# Side-chain changes in a minibinder for plant ATG12

The target is the ubiquitin-like protein ATG12 of seed plants: MAAEADQKVVVHVRSTGDAPILKQSKFKISGRDKFLKVIEFLRRQLHQDTLFVYINSAFSPNPDELVIDLYNNFGIDGKLVVNYALSAAWG

We start from this 84-residue minibinder: HLSPAERAQRRENRRLRRRIDRMLATLERHRAKLDPEETRDLMAVLRRMAANLIVNVSPRNSRFVERALVAFKPQMDGMLAAAQ

Structure prediction before any mutation:
Amino acid sequence: MAAEADQKVVVHVRSTGDAPILKQSKFKISGRDKFLKVIEFLRRQLHQDTLFVYINSAFSPNPDELVIDLYNNFGIDGKLVVNYALSAAWG
Amino acid sequence: HLSPAERAQRRENRRLRRRIDRMLATLERHRAKLDPEETRDLMAVLRRMAANLIVNVSPRNSRFVERALVAFKPQMDGMLAAAQ
């Protein structure tokens, strides 16, 4: 079943490459929130404006995509796993 | 009675599901040569997307799925090329 838009989703952010491992790697967000909120969380925690954020190893969500759409398509057991890097792996 | 737009969206969802199923079949066929963790993770994402297409009949979701497949197809093709 698709989750409702007001459902809370746990976003689990994981470091890739040389990006630092964050002290707080999980946080709750509403399915109504935009993916931009995840990006802003990471920018604040890393003190970096330049970062690459993606699902699995290939898909970089648009900042205005809804968290519920990401969760319904990619989430498991209430969690949405998001990877971050400080540089593009491909240059 | 289904509207023409509703019928078109159901056809689009079936087309996307078949495309995903073909990708899943390809991954399974070559699984022994592919990286186990990378293959498991990609197949899980693809299965989740296919299942969501059954229950989520909206143009917004199908456009989202199409965009996601533009990213995942080259990933799969790269994995297969590296295994040769």

The site on ATG12 joins a loop carrying Asn56, Ala58 and Phe59 with a helix running from Asp69 to Phe74. Target Phe59, Leu70 and Phe74 offer hydrophobic surface, Glu65 and Asp69 negative charge, and Asn72 and Asn73 hydrogen-bonding groups. The binder meets them with its second and third helices.

Every structure and binding effect here is computed, not measured. Each round alters the baseline, the best design so far.

## Round 1: p.Arg48Leu/p.Phe72Val

Binder Arg48 hydrogen-bonds to the backbone of target Asn72 and Gly75 and rests against Asn73 and Phe74. Binder Phe72 covers target Ala58, Phe59 and Phe74.

Predicted binding is about the same, so we keep the starting design. The leucine touches only target Phe74, and the valine only Phe59. The binder shifts, bringing its Val45 against target Asn56 and Phe59, which may offset the losses.

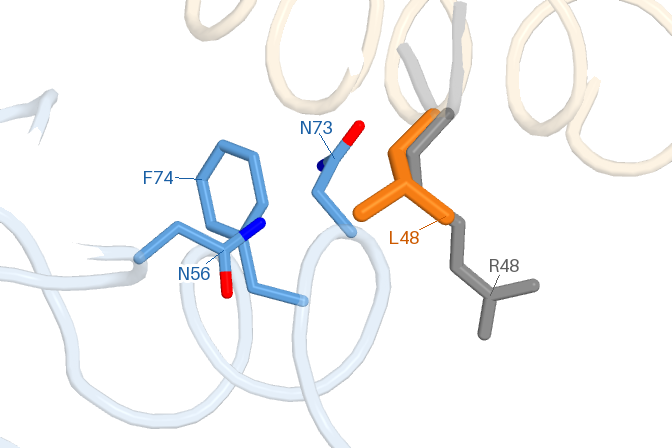
p.Arg48Leu, with the old binder overlaid on the new pose: old side chain gray, new one orange, and target Asn56, Asn73 and Phe74 blue. The close-ups each come from a single predicted structure, whose polar contacts are dashed; the text follows the consensus of the predictions, so the two can differ.

## Round 2: p.Met49Arg

Next comes binder Met49, which lies against target Asn73 and Phe74.

Arginine here is predicted to weaken binding severely. No reliable bound arrangement emerges, plausibly because a charged group is costly to bury beside a phenyl ring.

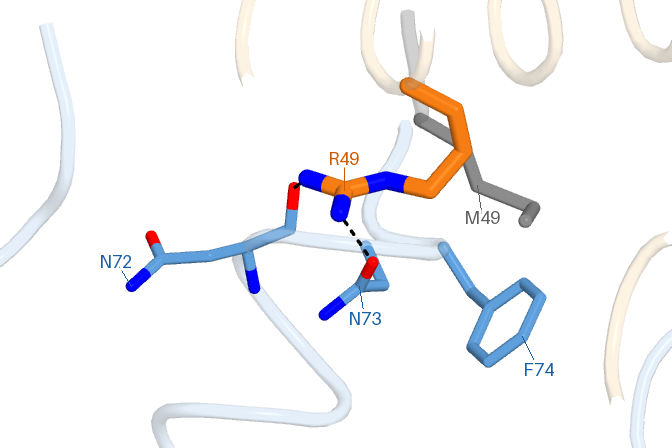
p.Met49Arg beside target Asn72, Asn73 and Phe74.

## Round 3: p.Phe64Tyr/p.Ala68Met

Binder Phe64 sits centrally, touching target Phe59, Glu65, Leu70, Asn73 and Phe74. One turn along, binder Ala68 meets target Phe59.

The modelled interface deteriorates sharply. The tyrosine hydrogen-bonds to target Glu65 but leaves Phe59 and Leu70, while the methionine reaches Phe59 and Phe74. Binder Arg67 loses its salt bridge to target Glu65. Added bulk may disturb the fit, though we cannot separate the two changes.

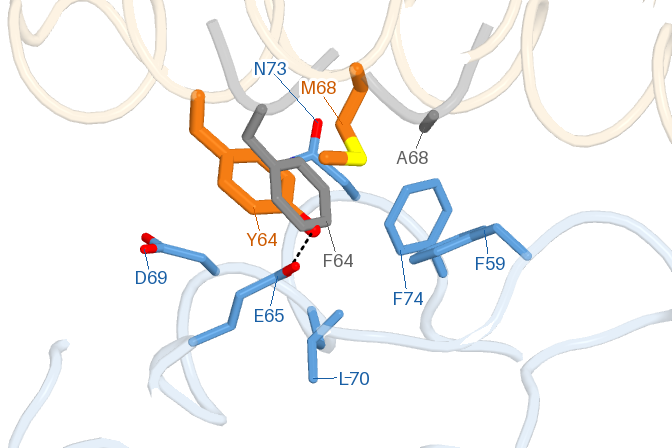
p.Phe64Tyr/p.Ala68Met among target Phe59, Glu65, Leu70 and Phe74.

## Round 4: p.Arg67Ile/p.Phe72Tyr

On the binder's third helix, Arg67 pairs with target Glu65, and Phe72 contacts target Ala58, Phe59 and Phe74.

This variant is a far poorer predicted binder and cannot be placed with confidence. Isoleucine cannot form the salt bridge, and tyrosine brings a hydroxyl toward hydrophobic surface; either might contribute.

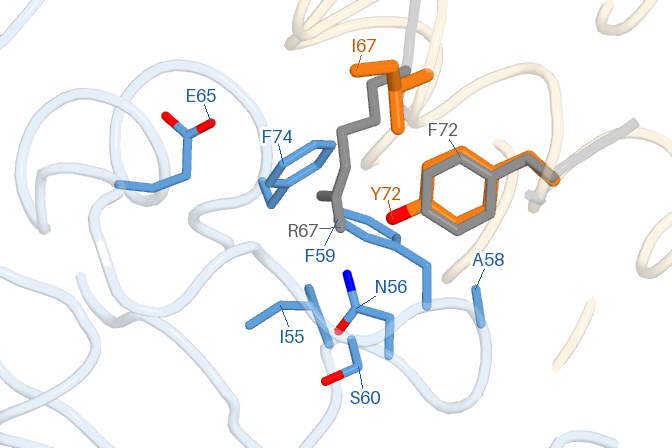
p.Arg67Ile/p.Phe72Tyr near target Ala58, Phe59, Glu65 and Phe74.

## Round 5: p.Asp41Asn/p.Met49Leu

Binder Asp41 only grazes target Asn56, whereas binder Met49 leans on target Asn73 and Phe74.

Together, the changes are predicted to diminish binding greatly. The new asparagine has no lasting partner, and the leucine keeps target Asn73 but loses Phe74. Branched leucine may lack methionine's reach, although removing the charge at binder position 41 could also matter.

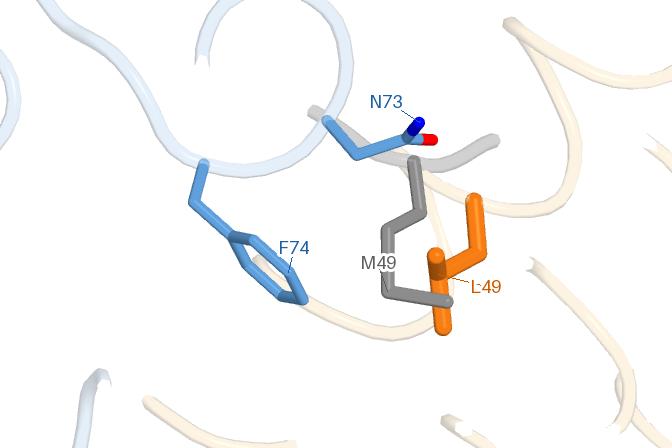
p.Met49Leu against target Asn73 and Phe74.

## Round 6: p.Arg67Ser/p.Ala68Trp

We return to binder Arg67, salt-bridged to target Glu65, and binder Ala68, resting on target Phe59.

The modelled interface improves, and this becomes our baseline. Serine scarcely reaches target Glu65, but tryptophan hydrogen-bonds to it and spreads over Phe59, Ser60, Pro61 and Phe74. Binder Asp41 also gains a hydrogen bond to the backbone of target Ser57. The broad indole contact is a tempting explanation, but this pair alone cannot assign credit.

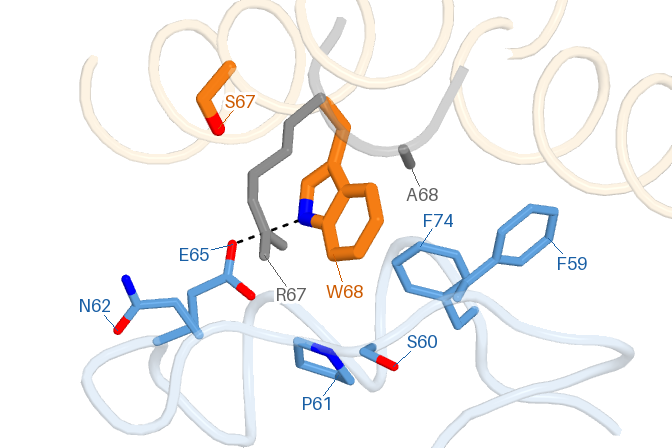
p.Arg67Ser/p.Ala68Trp with target Phe59, Ser60, Pro61, Glu65 and Phe74.

## Round 7: p.Arg48Asn/p.Asn52Leu

In this baseline, binder Arg48 lightly brushes target Asn73, Phe74 and Gly75. Binder Asn52 touches target Asn72 and hydrogen-bonds to Asn73.

The pair is predicted to weaken binding drastically, leaving no dependable complex to inspect. Leucine's side chain cannot hydrogen-bond, and asparagine is much shorter than arginine, so polar contacts with the target helix probably suffer.

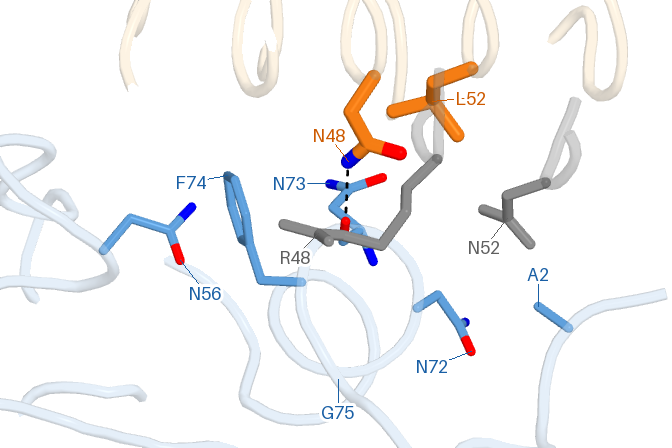
p.Arg48Asn/p.Asn52Leu around target Asn72, Asn73, Phe74 and Gly75.

## Round 8: p.Met49Asn/p.Phe64Asn

Binder Met49 and Phe64 both contact target Asn73 and Phe74, and the latter binder residue also meets target Glu65, Asp69 and Leu70.

We get a much poorer predicted binder. Binder Asn49 hydrogen-bonds to target Asn73, and binder Asn64 to target Asp69, but neither covers target Phe74. The new bonds apparently cannot repay the lost hydrophobic packing.

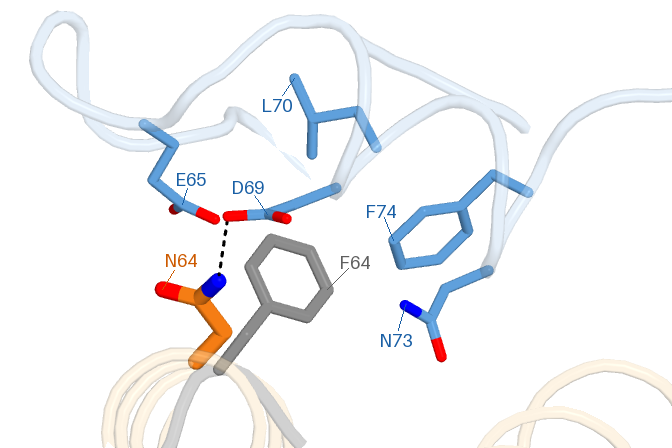
p.Phe64Asn facing target Glu65, Asp69, Leu70, Asn73 and Phe74.

## Round 9: p.Asn52Ala/p.Val55Leu

Binder Asn52 engages target Asn72 and Asn73, while binder Val55 touches the target's first residue, Met1.

Here the modelled interface deteriorates markedly. Alanine still touches target Asn73, without the hydrogen bond, and leucine finds no stable contact. As in round 7, losing the amide at binder position 52 is a plausible cause, though neither round isolates it.

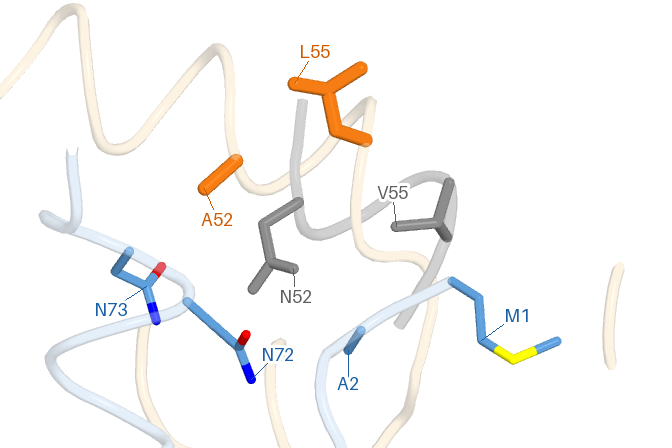
p.Asn52Ala/p.Val55Leu with target Met1, Ala2, Asn72 and Asn73.

## Round 10: p.Arg48Trp/p.Val65Leu

Binder Arg48 skims target Asn73, Phe74 and Gly75, and binder Val65 just reaches target Asn73.

These changes are predicted to diminish binding steeply, and the binder's placement becomes uncertain. Such light original contacts do not explain the drop; perhaps the bulkier replacements crowd the target helix.

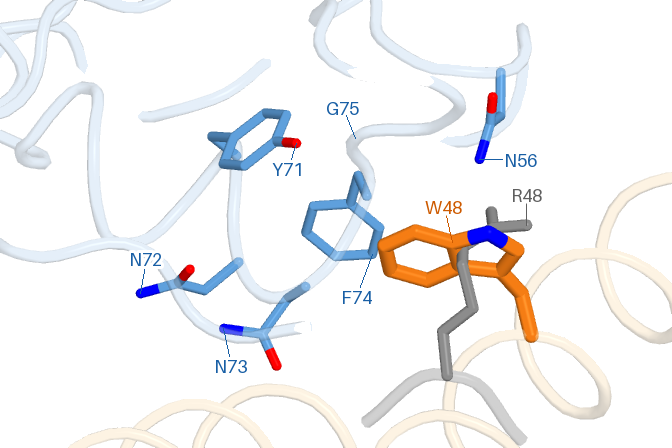
p.Arg48Trp near target Asn56 and the stretch from Tyr71 to Gly75.

## Round 11: p.Arg60Ile/p.Val65Thr

Binder Arg60 lies along target Leu66 and forms a salt bridge with Asp69. Binder Val65 makes marginal contact with target Asn73.

The result is a far poorer predicted binder, with no trustworthy bound geometry. Losing the charge pair may be responsible, but the added polarity of threonine could contribute too.

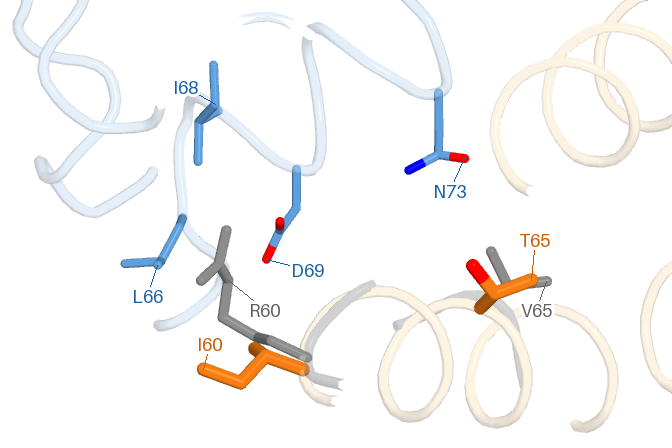
p.Arg60Ile/p.Val65Thr overlaid on the baseline's pose, with target Leu66, Ile68, Asp69 and Asn73.

## Round 12: p.Trp68Ala

Binder Trp68 spans target Phe59, Ser60, Pro61 and Phe74 and hydrogen-bonds to Glu65.

Restoring alanine is predicted to boost binding, giving a new baseline that differs from the start only by p.Arg67Ser. Alanine touches target Phe59 and Phe74. Binder Phe64 and Ala71 regain target Phe59, and binder Met49 gains a backbone-to-backbone hydrogen bond with target Asn73. A small residue seems to let its neighbors settle, suggesting that serine supplies the gain in round 6.

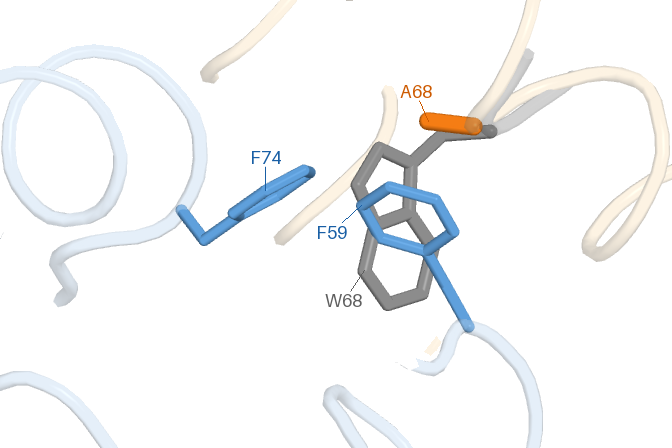
p.Trp68Ala by target Phe59 and Phe74, with the old binder overlaid on the new pose.

## Round 13: p.Val45Leu/p.Phe64Leu

Binder Val45 now touches target Asn56, and binder Phe64 meets target Phe59, Glu65, Leu70, Asn73 and Phe74.

The two leucines are predicted to strengthen binding, and both enter the baseline. Binder Leu45 keeps target Asn56 and extends to Phe74 and Ile76. Binder Leu64 retains its hydrophobic partners while trading target Asn73 for Asp69. Longer reach at one position, an easier fit at the other, or both may explain the gain.

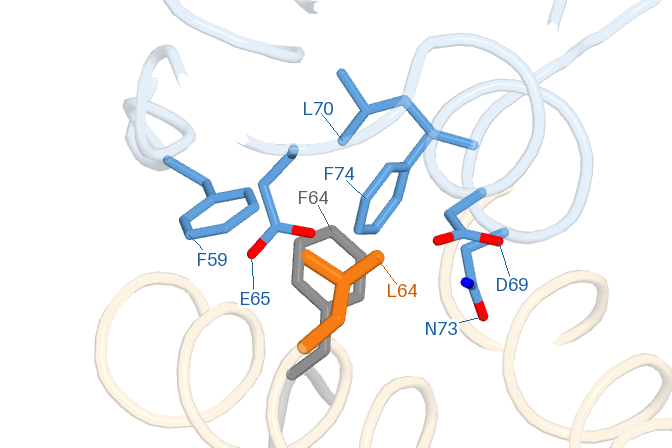
p.Phe64Leu amid target Phe59, Glu65, Asp69, Leu70, Asn73 and Phe74.

## Round 14: p.Leu45Gly

Binder Leu45 bridges target Asn56, Phe74 and Ile76.

With glycine, the modelled interface deteriorates, so leucine stays. Glycine makes only faint contact with target Asn56 and Asn73, and binder Leu64 loses target Phe74. Missing packing is a likely cause, perhaps compounded by glycine's tendency to destabilize helices.

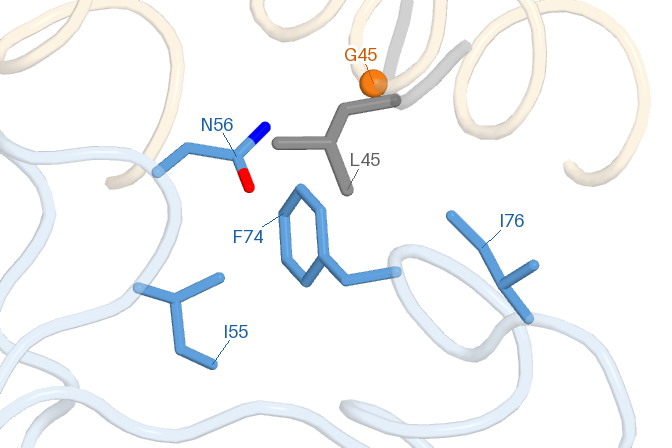
p.Leu45Gly opposite target Ile55, Asn56, Phe74 and Ile76.

## Round 15: p.Leu42Phe

Binder Leu42 sits at the rim, hardly touching target Asn56.

Predicted binding is essentially unchanged, and the baseline stands. Phenylalanine makes the same glancing contact, so its ring probably adds little, while gains and losses elsewhere appear to cancel.

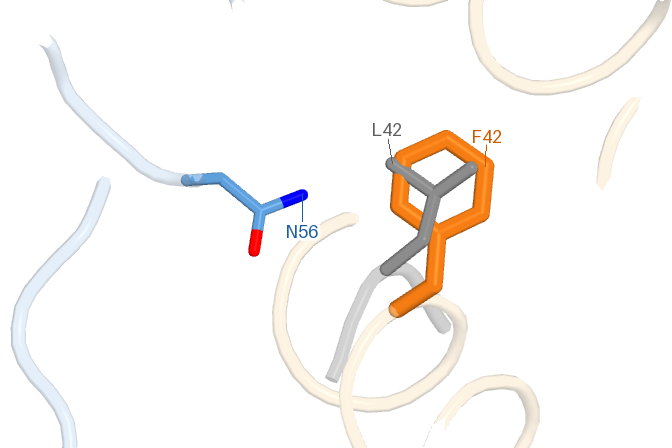
p.Leu42Phe next to target Asn56.

## Round 16: p.Val55Thr/p.Ser67Arg

Binder Val55 has no persistent partner in this baseline, and binder Ser67 rests on target Phe59.

The variant is a comparable predicted binder, and neither change is kept. Threonine also lacks a steady contact, while arginine keeps target Phe59 and restores the salt bridge to Glu65. That bridge seems to offer little net benefit, perhaps because water competes for both charges.

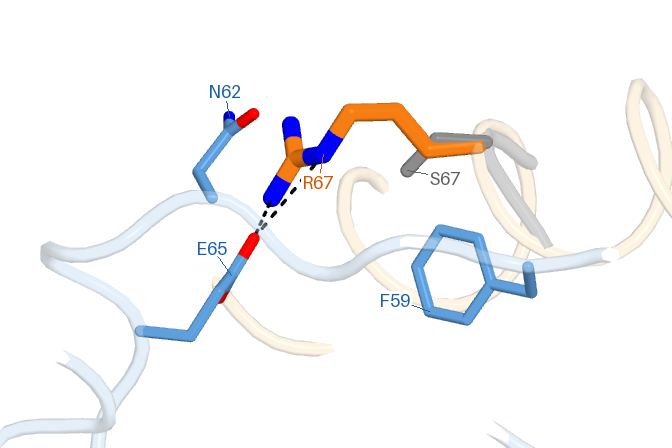
p.Ser67Arg alongside target Phe59, Asn62 and Glu65.

## The design with p.Val45Leu/p.Phe64Leu/p.Arg67Ser

The best design in the series comes from round 13 and is a far better predicted binder than the start, with a confidently modelled interface.

Its sequence is: HLSPAERAQRRENRRLRRRIDRMLATLERHRAKLDPEETRDLMALLRRMAANLIVNVSPRNSRLVESALVAFKPQMDGMLAAAQ

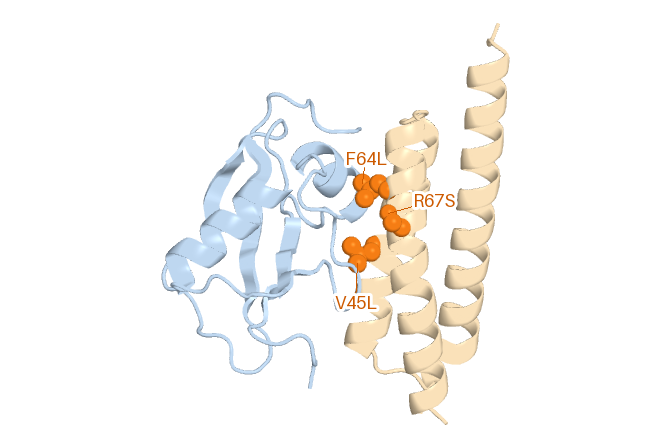
The whole final complex, with ATG12 pale blue, the binder pale orange, and side chains that differ from the start as orange spheres.

So what does ATG12 want? The predictions favor well-fitted hydrophobic cover for target Phe59 and Phe74, supplied by binder Leu45, Met49, Leu64 and Phe72, with small alanines at 68 and 71. Single changes support leucine over glycine at 45, methionine over arginine at 49, and alanine over tryptophan at 68. The evidence at 64 and 72 comes from pairs, and valine at 72 is tolerated in one shifted pose.

Around that core, the predictions favor keeping polar partners: binder Asn52 for target Asn73 and binder Arg60 for target Asp69, though neither is changed alone. Binder Arg48 hydrogen-bonds to the target backbone but is replaceable in one pairing. Binder Asn61 and Gln75, never varied, bond to target Asn73 and Ser57 respectively. At binder position 67, serine suffices.

The predictions argue against charged or small polar side chains in the core, and against adding bulk merely to touch more of the target.